Scientist: The target is a Rap1a immunity protein domain-containing protein: MKSMAGILALLLTTSLFTTSARSRDMDDQYAVFGVGAENCAAYLVARDHGGTAERWYHHWLAGFMTAVNNAAAGTYNILGDKRMADALDWLEGYCAANPNENFTSAVADLVTILYEERKNIAPGKQGGWNKLKSQPTPEP

The starting nanobody, numbered sequentially along its chain, is: QVQLQESGGGLVQAGGSLRLSCAASGSITDDDIMGWYRQAPGKQREFVAISYKGHTYYAGSVKGRFTISRDNAKNTVYLQMNSLEPEDTAVYYCNVSNDDGSYWGQGTQVTVSA

The two are predicted to dock like this:
């Protein structure tokens, strides 16, 4: 008689919700906005020119790194003890060696290198920055 | 495949000038990244200059002394080197980079004597 059909239906529903975490789409791609889509040669030209052209890359980089700080596990400041100027200098050297690479790709490589020495706790936790988690103060 | 051939290297006294040429086997356009790099004995290859979309960029050590230029009609890029110093002694390489890849010449020796 009918006693075994109800058990089989309960076992099939738990296996359909196992997914791997991915940082990109199913084909390992992602959209890039703004000057991040330019090649490294464009960054070098902008850096040499200075002014507004260079500031677009600086701000794009700062936005990218802020997103890394917000989204990457165990990360407060991806720069660690380094300054933004040090990151810009590193990218200049990288881009001189790799002028046809996308600027985003250069920044992603930099972030990979920086991750090992990042800061994972707000500075001055005992001395003044204890509230940075909820309301961070922008750096100049 | 783009083939590149450098020429114009040689021996020159400090304070002197040289003009390097790099002839490409295929058509080049302003969208191609054209560059000069150099390698001194026992050192890594270092950047000298690039030309891209009508713009130029120079290493700090050569800025004001070296000038990159290109003649797309001749498929040629040039490096004018003025006020040469012994520290400029190296093998100079031409590079072309585009969507298809990055291509290098065989190099030309530049020697600057004191």
């Amino acid at each position: 008689m009918k006693s075994m059909a109800g058990i089989l239906a309960l076992l099939l529903t738990t296996s359909l919700f196992t997914t791997s975490a991915r940082s990109r789409d199913m084909d390992d791609q992602y959209a890039v906005f703004g000057v991040g889509a330019e090649n490294c040669a464009a960054y070098l030209v902008a850096r040499d020119h200075g002014g507004t052209a260079e500031r677009w890359y600086h701000h794009w980089l700062a936005g990218f790194m802020t997103a890394v700080n917000n989204a990457a596990a165990g990360t407060y400041n991806i720069l660690g003890d380094k300054r933004m100027a040090d990151a810009l200098d590193w990218l200049e050297g990288y881009c001189a060696a790799n002028p046809n690479e996308n600027f985003t790709s250069a920044v992603a490589d930099l972030v990979t290198i920086l991750y090992e020495e990042r800061k994972n706790i707000a500075p001055g936790k005992q001395g003044g920055w204890n509230k940075l988690k909820s309301q961070p103060t922008p750096e100049p | 495949q783009v083939q590149l051939q450098e020429s114009g290297g040689g021996l020159v006294q400090a304070g002197g000038s040289l003009r390097l040429s790099c002839a490409a086997s295929g058509s080049i356009t302003d969208d191609d990244i054209m560059g000069w790099y150099r390698q001194a004995p026992g050192k890594q290859r270092e950047f000298v200059a690039i030309s891209y979309k009508g713009h130029t960029y120079y290493a700090g050590s050569v800025k004001g002394r070296f000038t990159i230029s290109r003649d797309n009609a001749k498929n040629t890029v040039y490096l004018q080197m003025n006020s040469l110093e012994p520290e400029d002694t190296a093998v100079y390489y031409c590079n072309v980079s585009n969507d298809d890849g990055s291509y290098w010449g065989q190099g030309t020796q530049v020697t600057v004597s004191a």

Colleague: Every structure and outcome here comes from prediction, not from measurement.

Scientist: What does H55V+Y57R do in the binder's CDR2?

Colleague: By the model, this variant is less likely to bind than the starting design, which stays the parent. Histidine gives way to a branched hydrophobic side chain, and tyrosine to a flexible positive one. Neither design has a reliable placement on the target, so contacts cannot explain the difference.

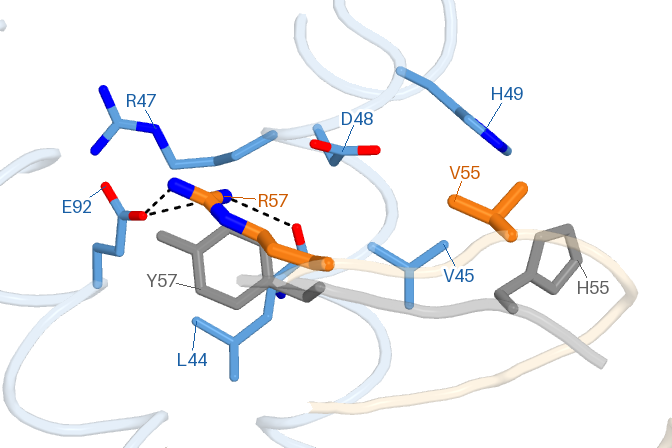
Close-up of H55V+Y57R, with old side chains gray, new ones orange and target residues, including L44, V45, D48 and E92, blue. Here and below, any dashes link polar atoms that lie close in one sampled model; only those that persist from model to model count as bonds in the text.

Scientist: What about a negative charge at binder position 57, with Y57D?

Colleague: The model rates Y57D less likely to bind. Aspartate is much shorter than tyrosine and has no ring to pack with, but both complexes are too uncertain to say whether that is the cause.

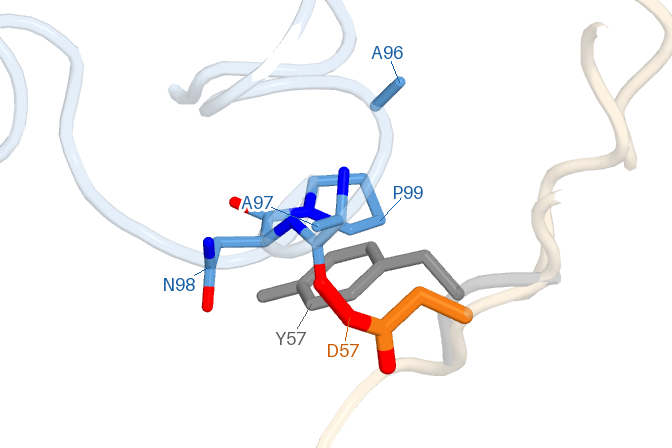
Y57D near target A96, A97, N98 and P99, with the parent laid onto the variant's pose.

Scientist: And H55Y+Y57R?

Colleague: Binding is predicted to be less likely than for the parent. Arginine at 57 fares poorly whether valine or tyrosine accompanies it at 55, though without a dependable pose neither replacement can be singled out.

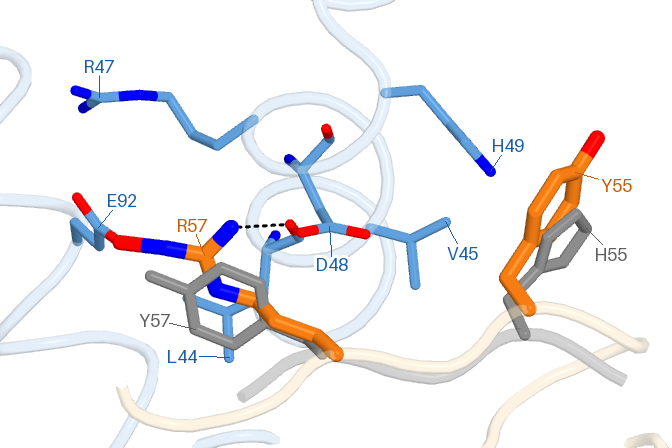
H55Y+Y57R beside target L44, V45, D48 and E92.

Scientist: How does Y52R fare, earlier in the same loop?

Colleague: It too is less likely to bind, by the model. An aromatic side chain becomes a long, charged one, and the binder still has no settled position from which to read contacts.

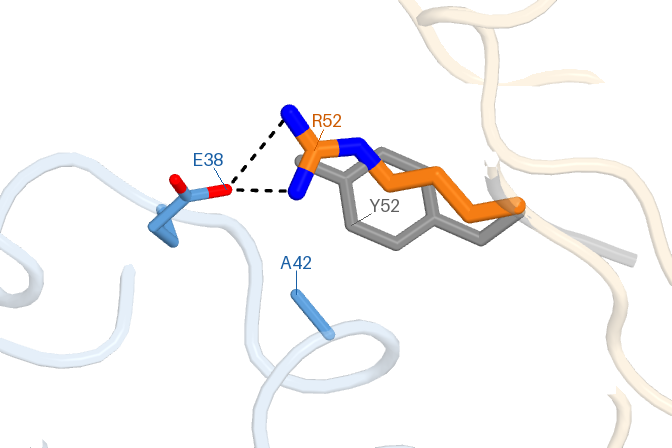
Y52R near target E38 and A42, with the parent laid onto the variant's pose.

Scientist: What happens with H55G?

Colleague: The model finds it far more likely to bind, and it becomes the parent. The binder now takes a well-defined position, in which G55 only grazes target V45. Glycine offers almost nothing to pack with, so the benefit is probably indirect. Removing the histidine may give CDR2 room to approach the target helix, or glycine may allow a backbone turn that other residues find awkward.

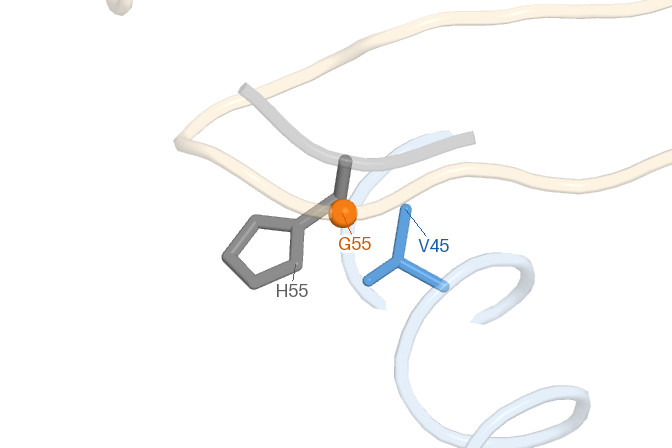
H55G next to target V45.

Scientist: From that parent, what does I33W+G55Y do?

Colleague: It makes binding far less likely in the prediction. In the parent, I33 of CDR1 rests against target A41, P99 and N100, while G55 lies just within reach of target V45. With large rings at both positions, the model no longer places the binder reliably. Crowding is a plausible cause, at either site or both.

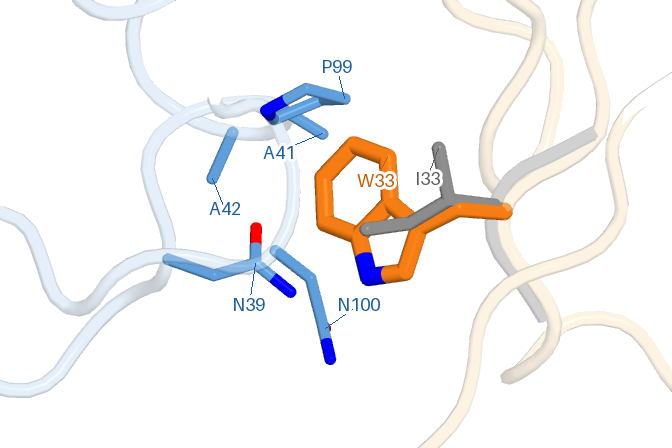
I33W laid onto the parent's pose, among target N39, A41, A42, P99 and N100.

Scientist: And S97G, in CDR3?

Colleague: This variant is more likely to bind, by the model, so G97 is carried forward alongside G55. The serine sits against target N100, whereas glycine only brushes it. Less direct contact does not itself explain a gain. Perhaps the smaller, more flexible residue helps CDR3 settle beside N100, which forms a hydrogen bond with the backbone of binder N98.

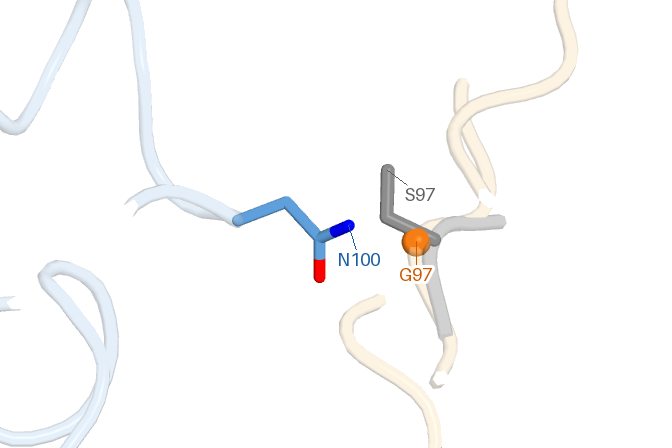
S97G beside target N100.

Scientist: What comes of Y52R+Y57I?

Colleague: The pair is predicted to be far less likely to bind. In the parent, binder Y52 hydrogen-bonds to target N39 and lies against N39, A41 and A42. Binder Y57 packs along target L44, D48 and E92, with a hydrogen bond to E92. Each tyrosine thus supplies both a flat surface and a polar tip. The variant has no dependable pose, perhaps because arginine and isoleucine cannot reproduce those shapes.

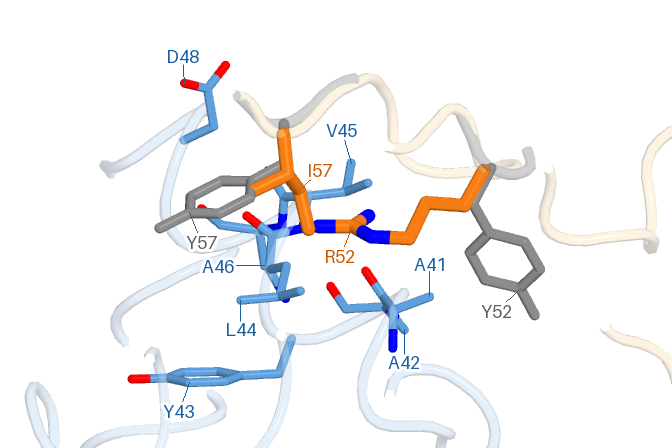
Y52R+Y57I laid onto the parent's pose, near target A41, A42, L44, V45 and D48.

Scientist: How about Y57K+N98T?

Colleague: By the model, binding is far less likely, and the placement becomes uncertain. Lysine might seem suited to the acidic target residues D48 and E92, but it gives up the ring that lies against them and L44. Binder N98 reaches target N100 through its backbone, which threonine retains but could bend differently. Either replacement could be responsible.

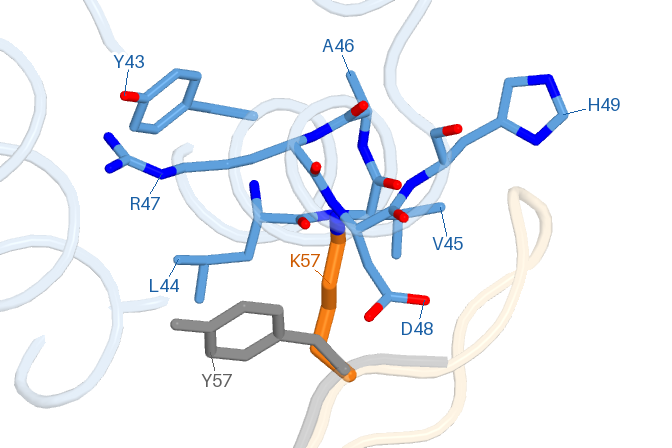
Y57K laid onto the parent's pose, near target L44, V45, R47 and D48.

Scientist: What does Y57A do by itself?

Colleague: It leaves the binder far less likely to bind, according to the model. Here a pose survives, with alanine touching target L44, V45 and D48, but the packing and hydrogen bond to E92 are gone. Binder Y52 also loses its packing and hydrogen bond to target N39 and picks up V45, while binder K63 gains a hydrogen bond to the backbone of target D48. I infer that the ring at 57 both covers its own patch and helps hold CDR2 in register.

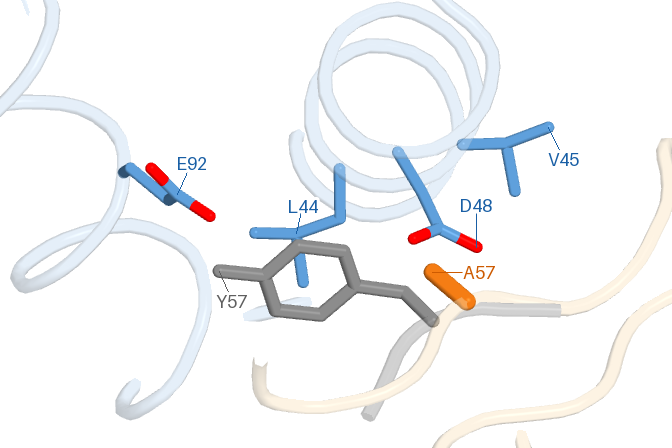
Y57A with target L44, V45, D48 and E92.

Scientist: And Y52Q+G55Y?

Colleague: The prediction makes this variant far less likely to bind, with no clear docking position. Glutamine can form hydrogen bonds, but lacks the broad face that Y52 presents to target N39, A41 and A42. Tyrosine at 55 adds bulk where glycine just meets target V45. Both are plausible liabilities, and this variant does not separate them.

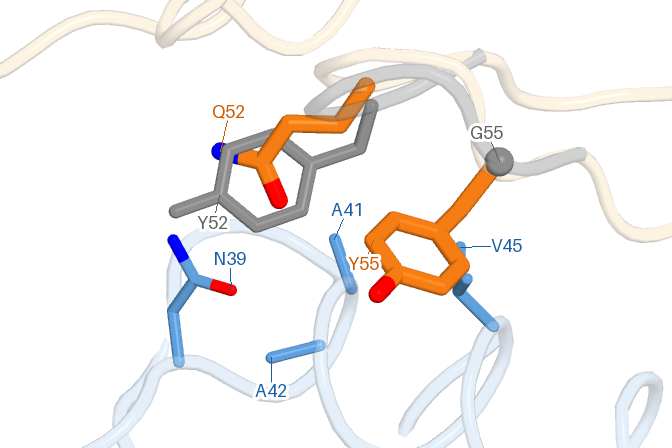
Y52Q+G55Y laid onto the parent's pose, beside target N39, A41, A42 and V45.

Scientist: What is the result for I33W+G55V?

Colleague: It is far less likely to bind, by the model, and its pose is unresolved. Tryptophan may be too large for the space I33 fills against target A41, P99 and N100. Valine at 55 is smaller than the earlier tyrosine, yet it still adds bulk near target V45 and restricts the backbone, so the loss cannot be assigned to tryptophan alone.

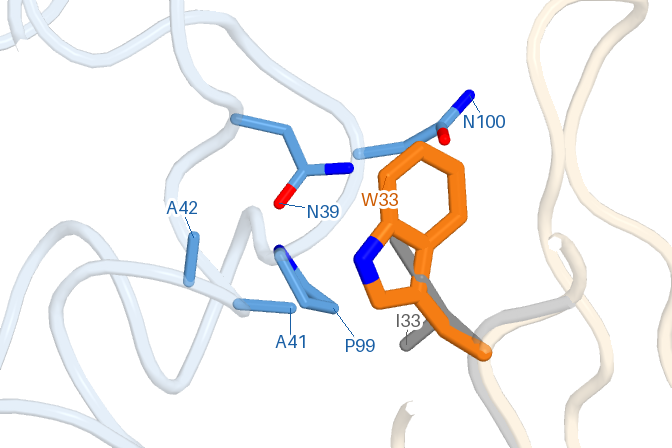
I33W laid onto the parent's pose, with target N39, A41, A42, P99 and N100.

Scientist: What about D31N, in CDR1?

Colleague: The model finds it about as likely to bind as the parent, which is kept. Neither aspartate nor asparagine makes a consistent contact with the target, which fits the negative charge here mattering little.

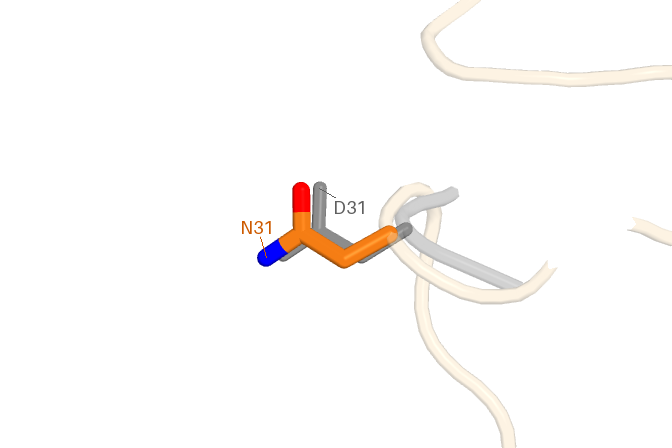
D31N, with no target residue near enough to be drawn.

Scientist: How does I50L+S102T fare?

Colleague: Binding becomes more likely, by the model, and both replacements join the parent. In CDR2, I50 touches target A41 and L44, whereas leucine touches only A41. In CDR3, S102 has no lasting contact, while threonine lightly meets target N100, and the backbone of binder G101 gains a hydrogen bond to N100. That bond may reflect a better-seated CDR3, but neither replacement can take the credit alone.

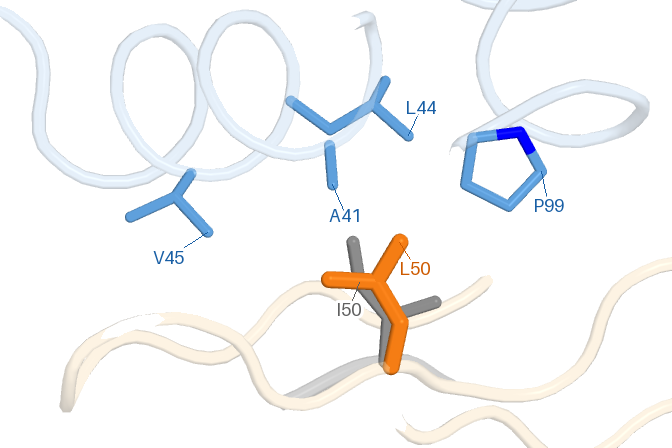
I50L near target A41, L44, V45 and P99.

Scientist: And Y52S+Y57F?

Colleague: This pair is predicted to be far less likely to bind, and the binder loses its defined position. Serine keeps a hydroxyl at 52, but probably cannot span the distance to target N39 or cover A41 and A42 as tyrosine does. Phenylalanine does the reverse at 57, keeping the ring that meets target L44 and E92 while dropping the hydroxyl that can bond to E92.

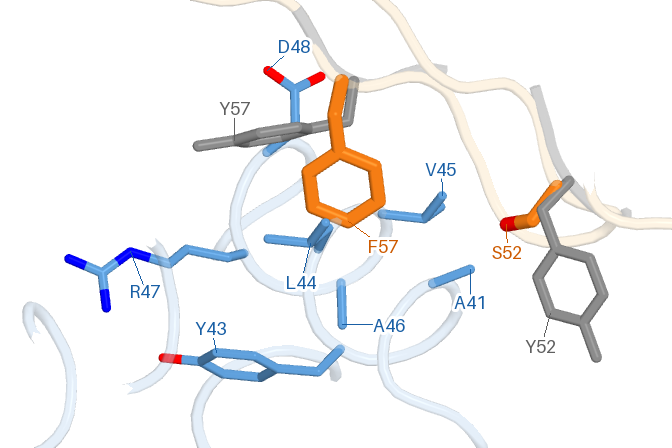
Y52S+Y57F laid onto the parent's pose, near target A41, L44, V45 and D48.

Scientist: What does Y57F+D100K do?

Colleague: The model rates it more likely to bind, and it becomes the parent. F57 still lies against target L44 and E92 and also meets D48, so the hydrogen bond to E92 appears dispensable here. Binder position 100 makes no regular contact as either aspartate or lysine. Reversing its charge might suit a site bearing acidic residues, but the contributions of the two replacements are not separated. The result does suggest that Y52S is the main problem in the previous variant.

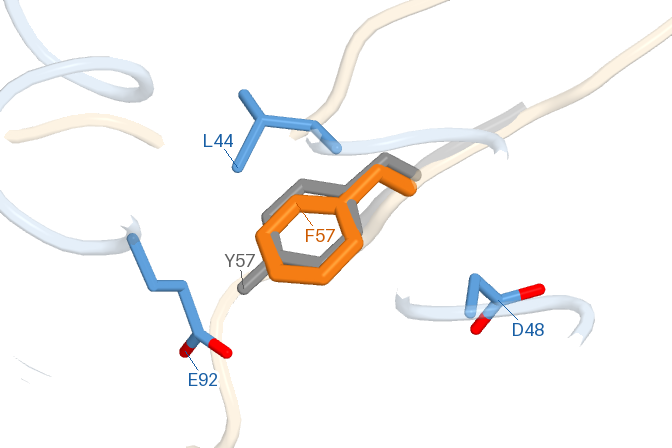
Y57F against target L44, D48 and E92.

Scientist: How about Y52I?

Colleague: Y52I is far less likely to bind, by the model. This replacement alone leaves the binder without a trustworthy pose. Isoleucine is hydrophobic, but has neither a flat ring to lay over target N39, A41 and A42 nor a hydroxyl for N39. Hydrophobicity by itself seems insufficient here.

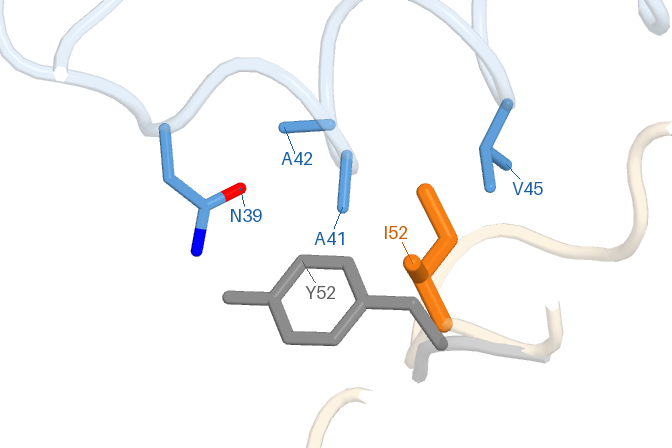
Y52I laid onto the parent's pose, beside target N39, A41, A42 and V45.

Scientist: And I33L+Y52A?

Colleague: The model makes binding far less likely and cannot settle on a placement. Leucine is a modest change of shape against target A41, P99 and N100, whereas alanine removes the ring and hydroxyl that engage target N39 and its neighbours. Given Y52I, I suspect position 52, although I33L may contribute.

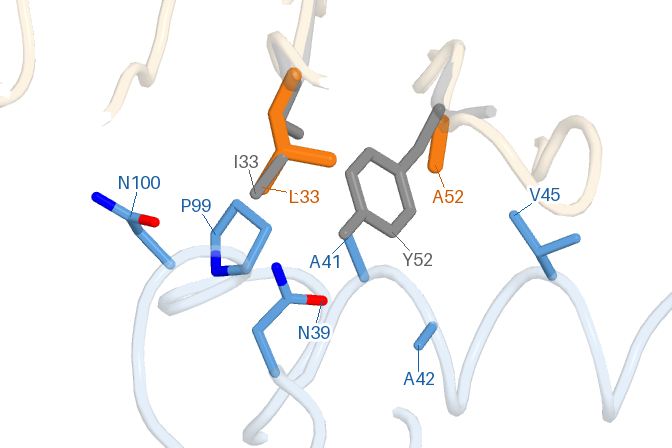
I33L+Y52A laid onto the parent's pose, among target N39, A41, A42, P99 and N100.

Scientist: Which design is best overall?

Colleague: It is the one carrying I50L+H55G+Y57F+S97G+D100K+S102T. By the model, it is far more likely to bind than the starting design, and its interface is predicted with confidence.

Its sequence is: QVQLQESGGGLVQAGGSLRLSCAASGSITDDDIMGWYRQAPGKQREFVALSYKGGTFYAGSVKGRFTISRDNAKNTVYLQMNSLEPEDTAVYYCNVGNDKGTYWGQGTQVTVSA

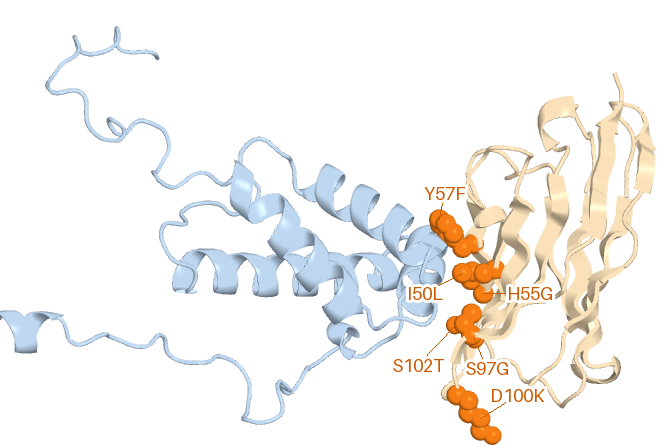
The whole final complex, with the target pale blue, the binder pale orange and side chains that differ from the start as orange spheres.

Scientist: What does this target want from a binder?

Colleague: The predictions favor aromatic side chains in CDR2. Position 52 suits tyrosine, which covers target A41 and A42 and hydrogen-bonds to N39. Position 57 suits phenylalanine or tyrosine, lying across target L44, D48 and E92. Medium-sized hydrophobic residues fill in nearby, with binder I33 against target A41, P99 and N100, and binder L50 against A41.

CDR3 holds target N100 through the backbones of binder N98 and G101. The framework also takes part: binder Y37 hydrogen-bonds to the backbone of target A96, binder F47 rests on that alanine, and binder K63 forms a salt bridge with target D48.

Glycine is favored at binder positions 55 and 97, probably for room or backbone freedom. The predictions argue against replacing Y52 or putting a small or charged residue at 57, despite the acidic residues opposite. They also disfavor added bulk at 33 and 55, though that evidence comes mostly from paired replacements.